The surface this binder covers on its target, ADP-ribose pyrophosphatase, is largely charged. A helix rich in glutamate and arginine runs through it, flanked by acidic loops, a pair of phenylalanines and short stretches of strand.

Target sequence: MSTIKLQYGKEDYQLIGRESCFEGFFRMEKVTLKHRLFDGGWSREVSRELFIRGDATCVIPYDPMEDKVVLLEQFRPGAILEDQSPWLLELVAGMNDEGEHPENVARREAQEEARLELGELEKICEYLVSPGGTTEKVYLYCAKVSVQGVGGVFGLAEEDEDIKVHCLDFEAAYKLVENGTINNAAAIMGLQWLALNRERLREQWR

Starting binder sequence: MKEVLLYQRTSKKGASLRTWYIELPSGQKIYFLEYIDADGNVVFKETTDRAEYWAFFDEYVAGVRDRRRRYR

Backbone model:
Amino acid sequence: MSTIKLQYGKEDYQLIGRESCFEGFFRMEKVTLKHRLFDGGWSREVSRELFIRGDATCVIPYDPMEDKVVLLEQFRPGAILEDQSPWLLELVAGMNDEGEHPENVARREAQEEARLELGELEKICEYLVSPGGTTEKVYLYCAKVSVQGVGGVFGLAEEDEDIKVHCLDFEAAYKLVENGTINNAAAIMGLQWLALNRERLREQWR
Amino acid sequence: MKEVLLYQRTSKKGASLRTWYIELPSGQKIYFLEYIDADGNVVFKETTDRAEYWAFFDEYVAGVRDRRRRYR
């Protein structure tokens, strides 16, 4: 059984400089760096535009008794160029405050976005959203919930949030992944993880 | 009686909101909300009415949100 080992690591690049190109709610930087080449030597100094993002947390709320998931519908400007609707079906999600544990983010965002009380949490993974152009990392969780009384329209108006809460059978939600209606990475990964793990969770979270 | 944390956040300016409930042996929940503004003034609420809990929550949660969060 072979084990892959990466050829290079943190000692094999040099950060030469970082320059702010735009700073509003988000920050765009131009970073200048060089890195080792696989055929030997160093790259030229290169400049790259980098979208600086802090970490975020996403949680898929799952009711193991009813075999149902909770998904959120909201408008996303990042989807306006798609042929499909820019109102996406997504997980509960929010940006982490500095030093904040991702599990606390999951719980508070569930309250704010869906009025959900989360029970036990299980970490699915951490992933880099698009490392060619952004620093954003997402912590992804599954949480036990009860879907009794779930639904409605929520969000913080002072933050221009308008969120509709949906409660779906797991199989219905998974069909939306299969047919492309659900097209954001965290939701796809959360539902695929549930497809592999929900039988276990229905026993474990009983 | 077990306390179950529902919400905890502190703003950059130092205001904080913490909410939780306890569940009585009967199964009834008692909800608690503690808001402390940036100057240290404390508001405390307690209710067995879930709808009233959400009204309190909606009233104070803006005090701990920063405007920079609106884009996630």

The binder, a 72-residue miniprotein, lays its first strand and its helix against the target's N104 to E117, while its arginine-rich tail reaches the target's F25, F26 and E136. All structures and binding effects here are computed, so however plausible, they remain predictions. Each mutant is compared with the parent sequence, the best design up to that point.

We begin with R to Y at position 9, in the binder's first strand, and the predicted effect is negative. R9 forms a salt bridge with the target's D97, whereas tyrosine lies against E100 and hydrogen-bonds to the backbone of E98. The binder shifts, and its Y7 loses hold of the target's E112.

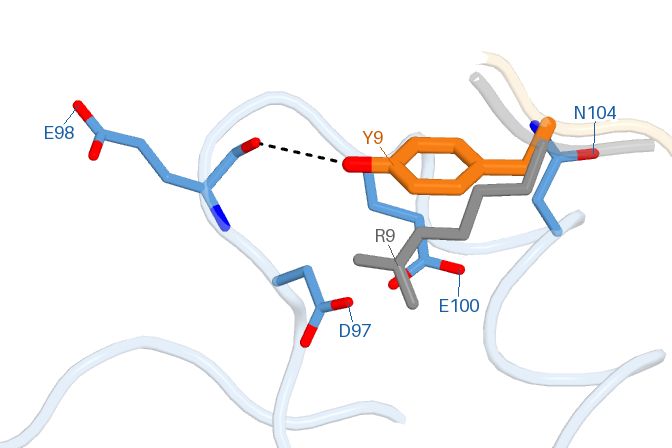
R to Y at position 9 near the target's D97, E98, E100 and N104, with the old binder overlaid on the new pose, the old side chain gray, the new one orange and target residues blue. Each close-up shows one of several predicted models, with close polar atoms joined by dashes; the text follows the consensus of the predictions, so the two can differ.

Combining R to E at position 9 with T to H at position 10 has a negative predicted effect. Glutamate pairs with the target's R108 but sits near D97 and E100, which probably repel it. The binder's T10 only grazes D97, and histidine finds no lasting partner.

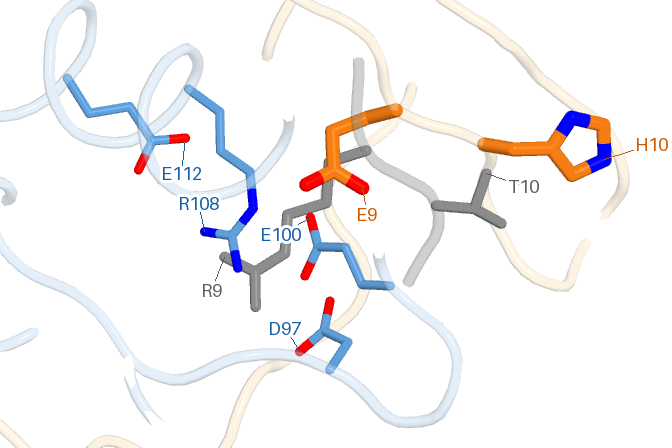
R to E at position 9 and T to H at position 10, with the target's D97, E100, R108 and E112.

For V to H at position 4, the predicted effect is positive. Valine makes no stable contact, and histidine merely brushes the target's E117. The benefit may be indirect: the binder's Y21 now packs against E117 and hydrogen-bonds to it, while its R50 gives up a salt bridge there. H4 enters the parent sequence.

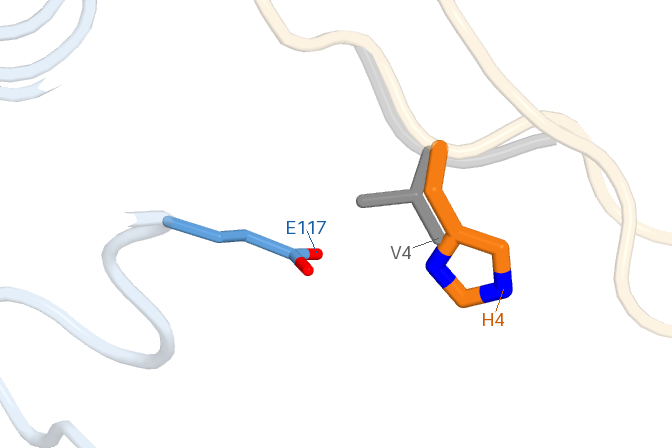
V to H at position 4, beside the target's E117.

Next come L to Y at position 6 and Y to F at position 21, with a negative predicted effect. Like leucine, the new Y6 rests on the target's Q111 and E117. Phenylalanine at 21, in the second strand, lacks the hydroxyl that bonds to E117 and hardly reaches it. That loss is a plausible cause, though the replacements are not separated.

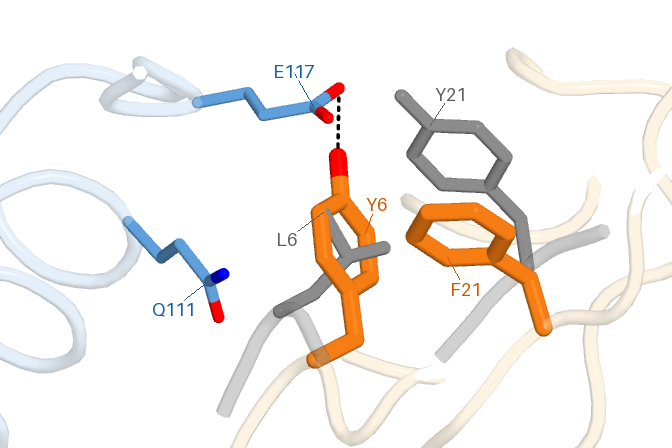
L to Y at position 6 and Y to F at position 21, with the target's Q111 and E117.

With Y to G at position 7 and D to E at position 58, the predicted effect is about neutral. Glycine gives up the ring's packing on the target's R108, Q111 and E112 and its hydrogen bond to E112, while glutamate preserves the salt bridge to R115. New contacts, such as the binder's R9 with the target's E109, may compensate. The parent sequence stands.

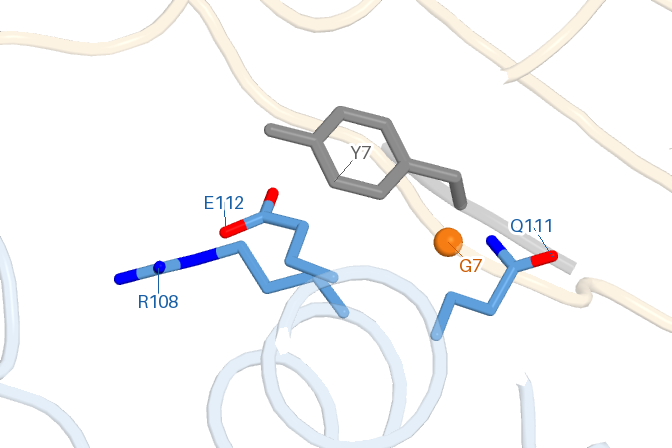
Y to G at position 7, with the target's R108, Q111 and E112.

In the binder's helix, A to I at position 62 and G to E at position 63 together have a positive predicted effect. The larger isoleucine packs against the target's E159, which alanine only skims, and position 63 stays out of contact. The binder's R72 also settles against the target's M95. Added packing may explain the gain, and both replacements are kept.

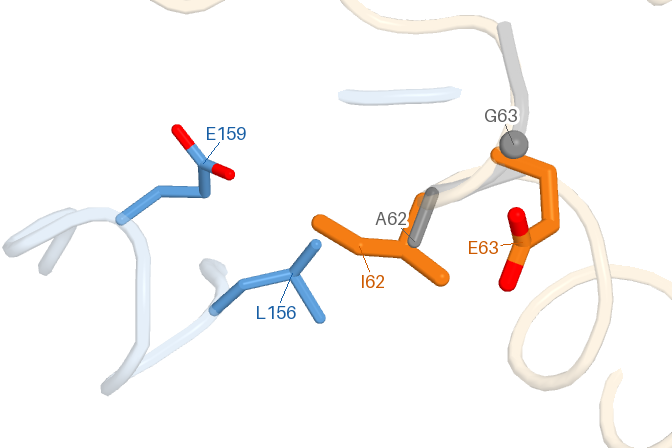
A to I at position 62 and G to E at position 63, with the target's L156 and E159.

A mutant carrying S to A at position 16 and Y to F at position 53 has a strongly negative predicted effect. Position 16 is away from the target throughout. Position 53 loses a faint contact with the target's Q111, and the binder's L6 stops packing there too. These small changes do not explain so large a drop.

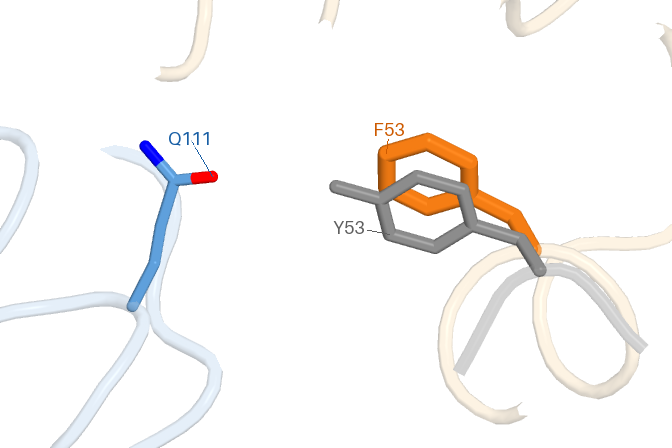
Y to F at position 53, near the target's Q111.

When R to E at position 9 accompanies R to Y at position 68, the predicted effect is strongly negative. In this parent sequence, R9 bridges the target's D97 and E112. Glutamate trades both for R108 and faces like charges on D97 and E100. In the tail, Y68 keeps arginine's contact with the target's F25 but not with M95.

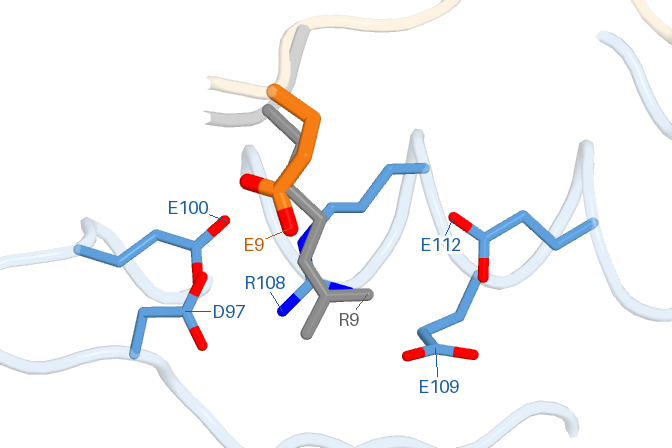
R to E at position 9, with the target's D97, E100, R108, E109 and E112.

Pairing R to Y at position 9 with W to F at position 54 gives a negative predicted effect. Phenylalanine covers the target's Q111 and R115 as tryptophan does. Tyrosine again abandons arginine's salt bridges to lie on the target's E100, and the binder moves, echoing the single replacement.

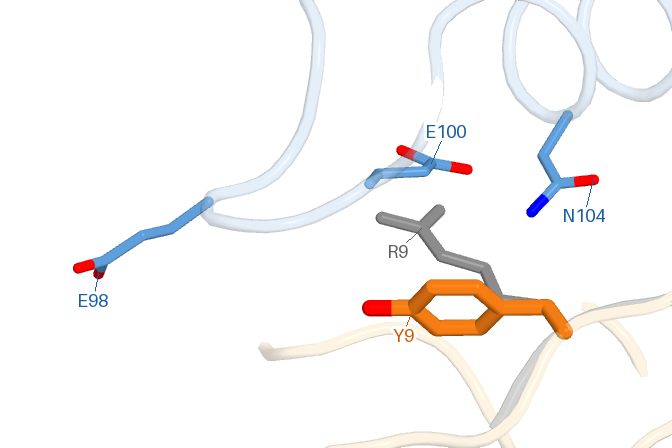
R to Y at position 9, with the old binder overlaid on the new pose and the target's E98, E100 and N104.

For R to E at position 9 with I to L at position 62, the predicted effect is strongly negative. Glutamate sits near the target's D97 and E100, this time without even a bridge to R108. Leucine loses isoleucine's packing on the target's E159 and only brushes L156 and E158. Either change could contribute.

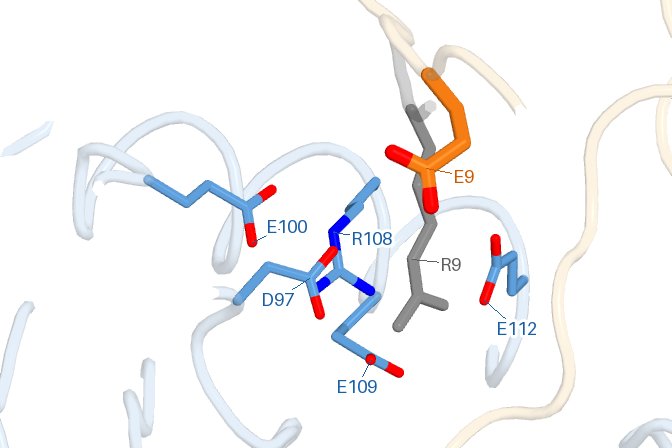
R to E at position 9, among the target's D97, E100, R108, E109 and E112.

Now take R to E at position 50 and R to W at position 72, whose predicted effect is positive. Position 50 goes from marginal contact to none. At the tail's tip, arginine bridges the target's E136 but lies close to the target's positive R53. Tryptophan avoids that repulsion, hydrogen-bonds to E136 and extends the packing from the target's A56, G94 and M95 to C58, A93 and V138. A broad ring filling this mostly nonpolar pocket is the likelier source of the gain. Both replacements carry forward.

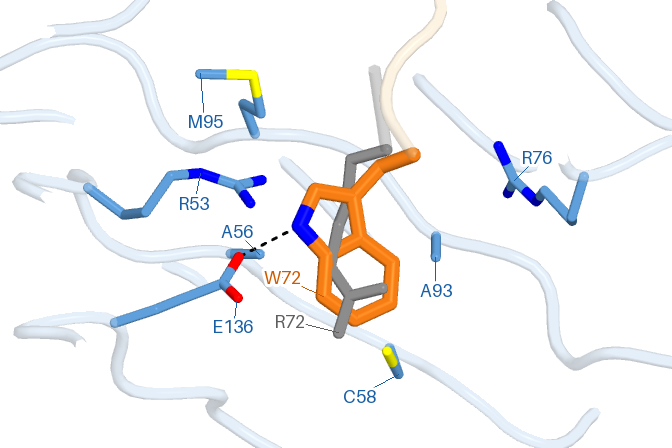
R to W at position 72, with the target's R53, A56, C58, R76, A93, M95 and E136.

Making R to K at position 9 alongside Y to R at position 71 has a strongly negative predicted effect. Lysine keeps the charge but pairs with the target's E98 instead of D97 and E112, and the binder shifts. Y71 packs on the target's F25 and F26, whereas arginine retains only F25. Charge alone may not suffice at position 9, although the lost aromatic packing could also be responsible.

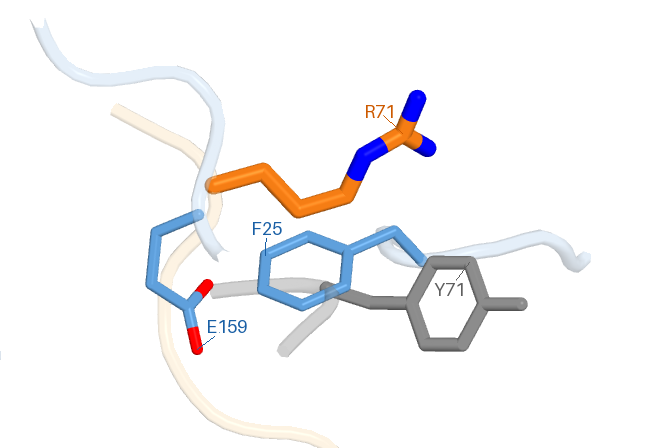
Y to R at position 71, with the old binder overlaid on the new pose and the target's F25 and E159.

Y to I at position 7, on its own, has a strongly negative predicted effect. Isoleucine packs on the target's R108 and Q111 but loses tyrosine's packing and hydrogen bond with E112. The binder's R65 also loses its bridge to the target's E159. Since glycine is tolerated here in an earlier parent sequence, alongside another replacement, the missing hydrogen bond cannot be the whole explanation.

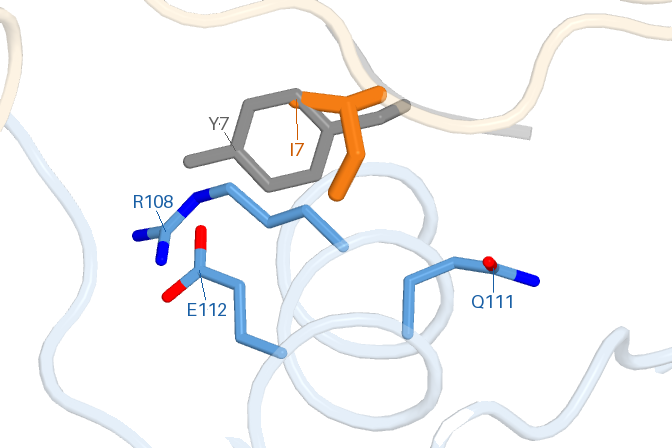
Y to I at position 7, with the target's R108, Q111 and E112.

The predicted effect of Q to L at position 8 is essentially nil. Both residues hydrogen-bond to the target's N104 through the binder's backbone, which probably makes the side chain less important. The parent sequence keeps Q8.

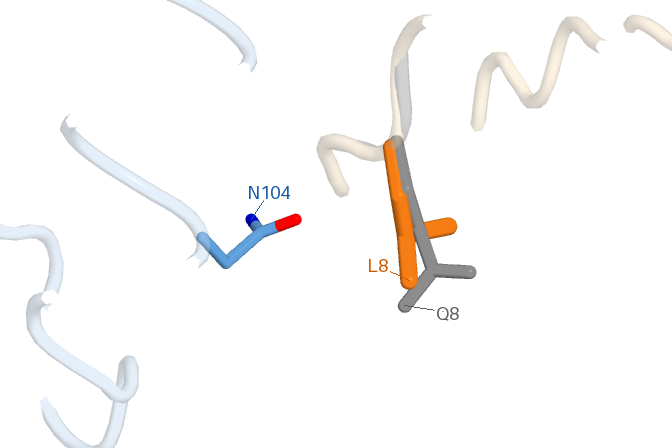
Q to L at position 8, beside the target's N104.

For Y to K at position 21 with D to G at position 58, the predicted effect is strongly negative. Lysine swaps tyrosine's packing and hydrogen bond for a salt bridge with the target's E117. Glycine removes the bridge to the target's R115 and may also loosen the binder's helix.

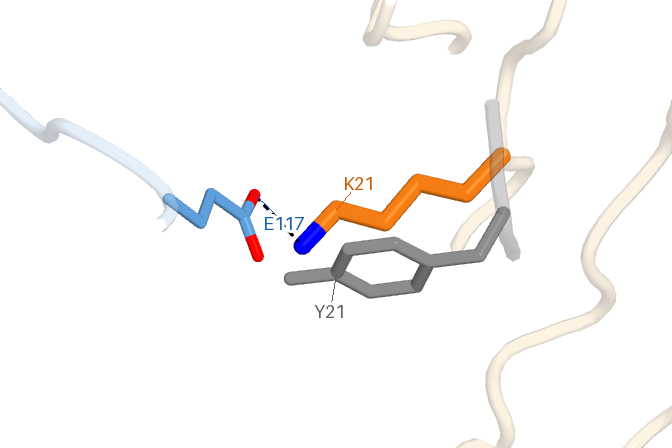
Y to K at position 21, beside the target's E117.

The best design carries H4, E50, I62, E63 and W72. It is predicted to bind far better than the start, with a confidently modelled interface.

Final binder sequence: MKEHLLYQRTSKKGASLRTWYIELPSGQKIYFLEYIDADGNVVFKETTDEAEYWAFFDEYVIEVRDRRRRYW

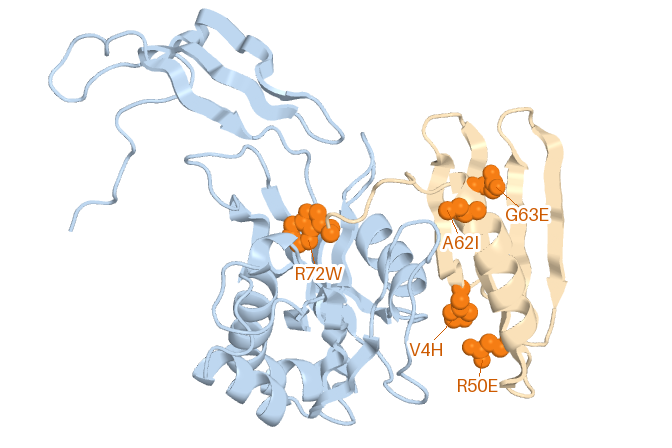
The final complex, with the target pale blue, the binder pale orange and side chains that differ from the start as orange spheres.

Against this target, the predictions favor polar partners along the charged helix and rings in the tail. On the binder, that means R9 for the target's D97 and E112, Y7 for E112, Y21 for E117, an acid at 58 for R115, and R65 and R69 for the surrounding glutamates. Y71 covers the target's phenylalanines, and W72 fills the pocket by M95. H4 and I62 accompany gains without being main contacts in the final model, while position 8 accepts leucine as well as glutamine. The predictions disfavor tyrosine or an acid at 9 and isoleucine at 7 and, on the weaker evidence of paired replacements, giving up R9 for lysine, the tyrosines at 21, 53 and 71, or the acid at 58.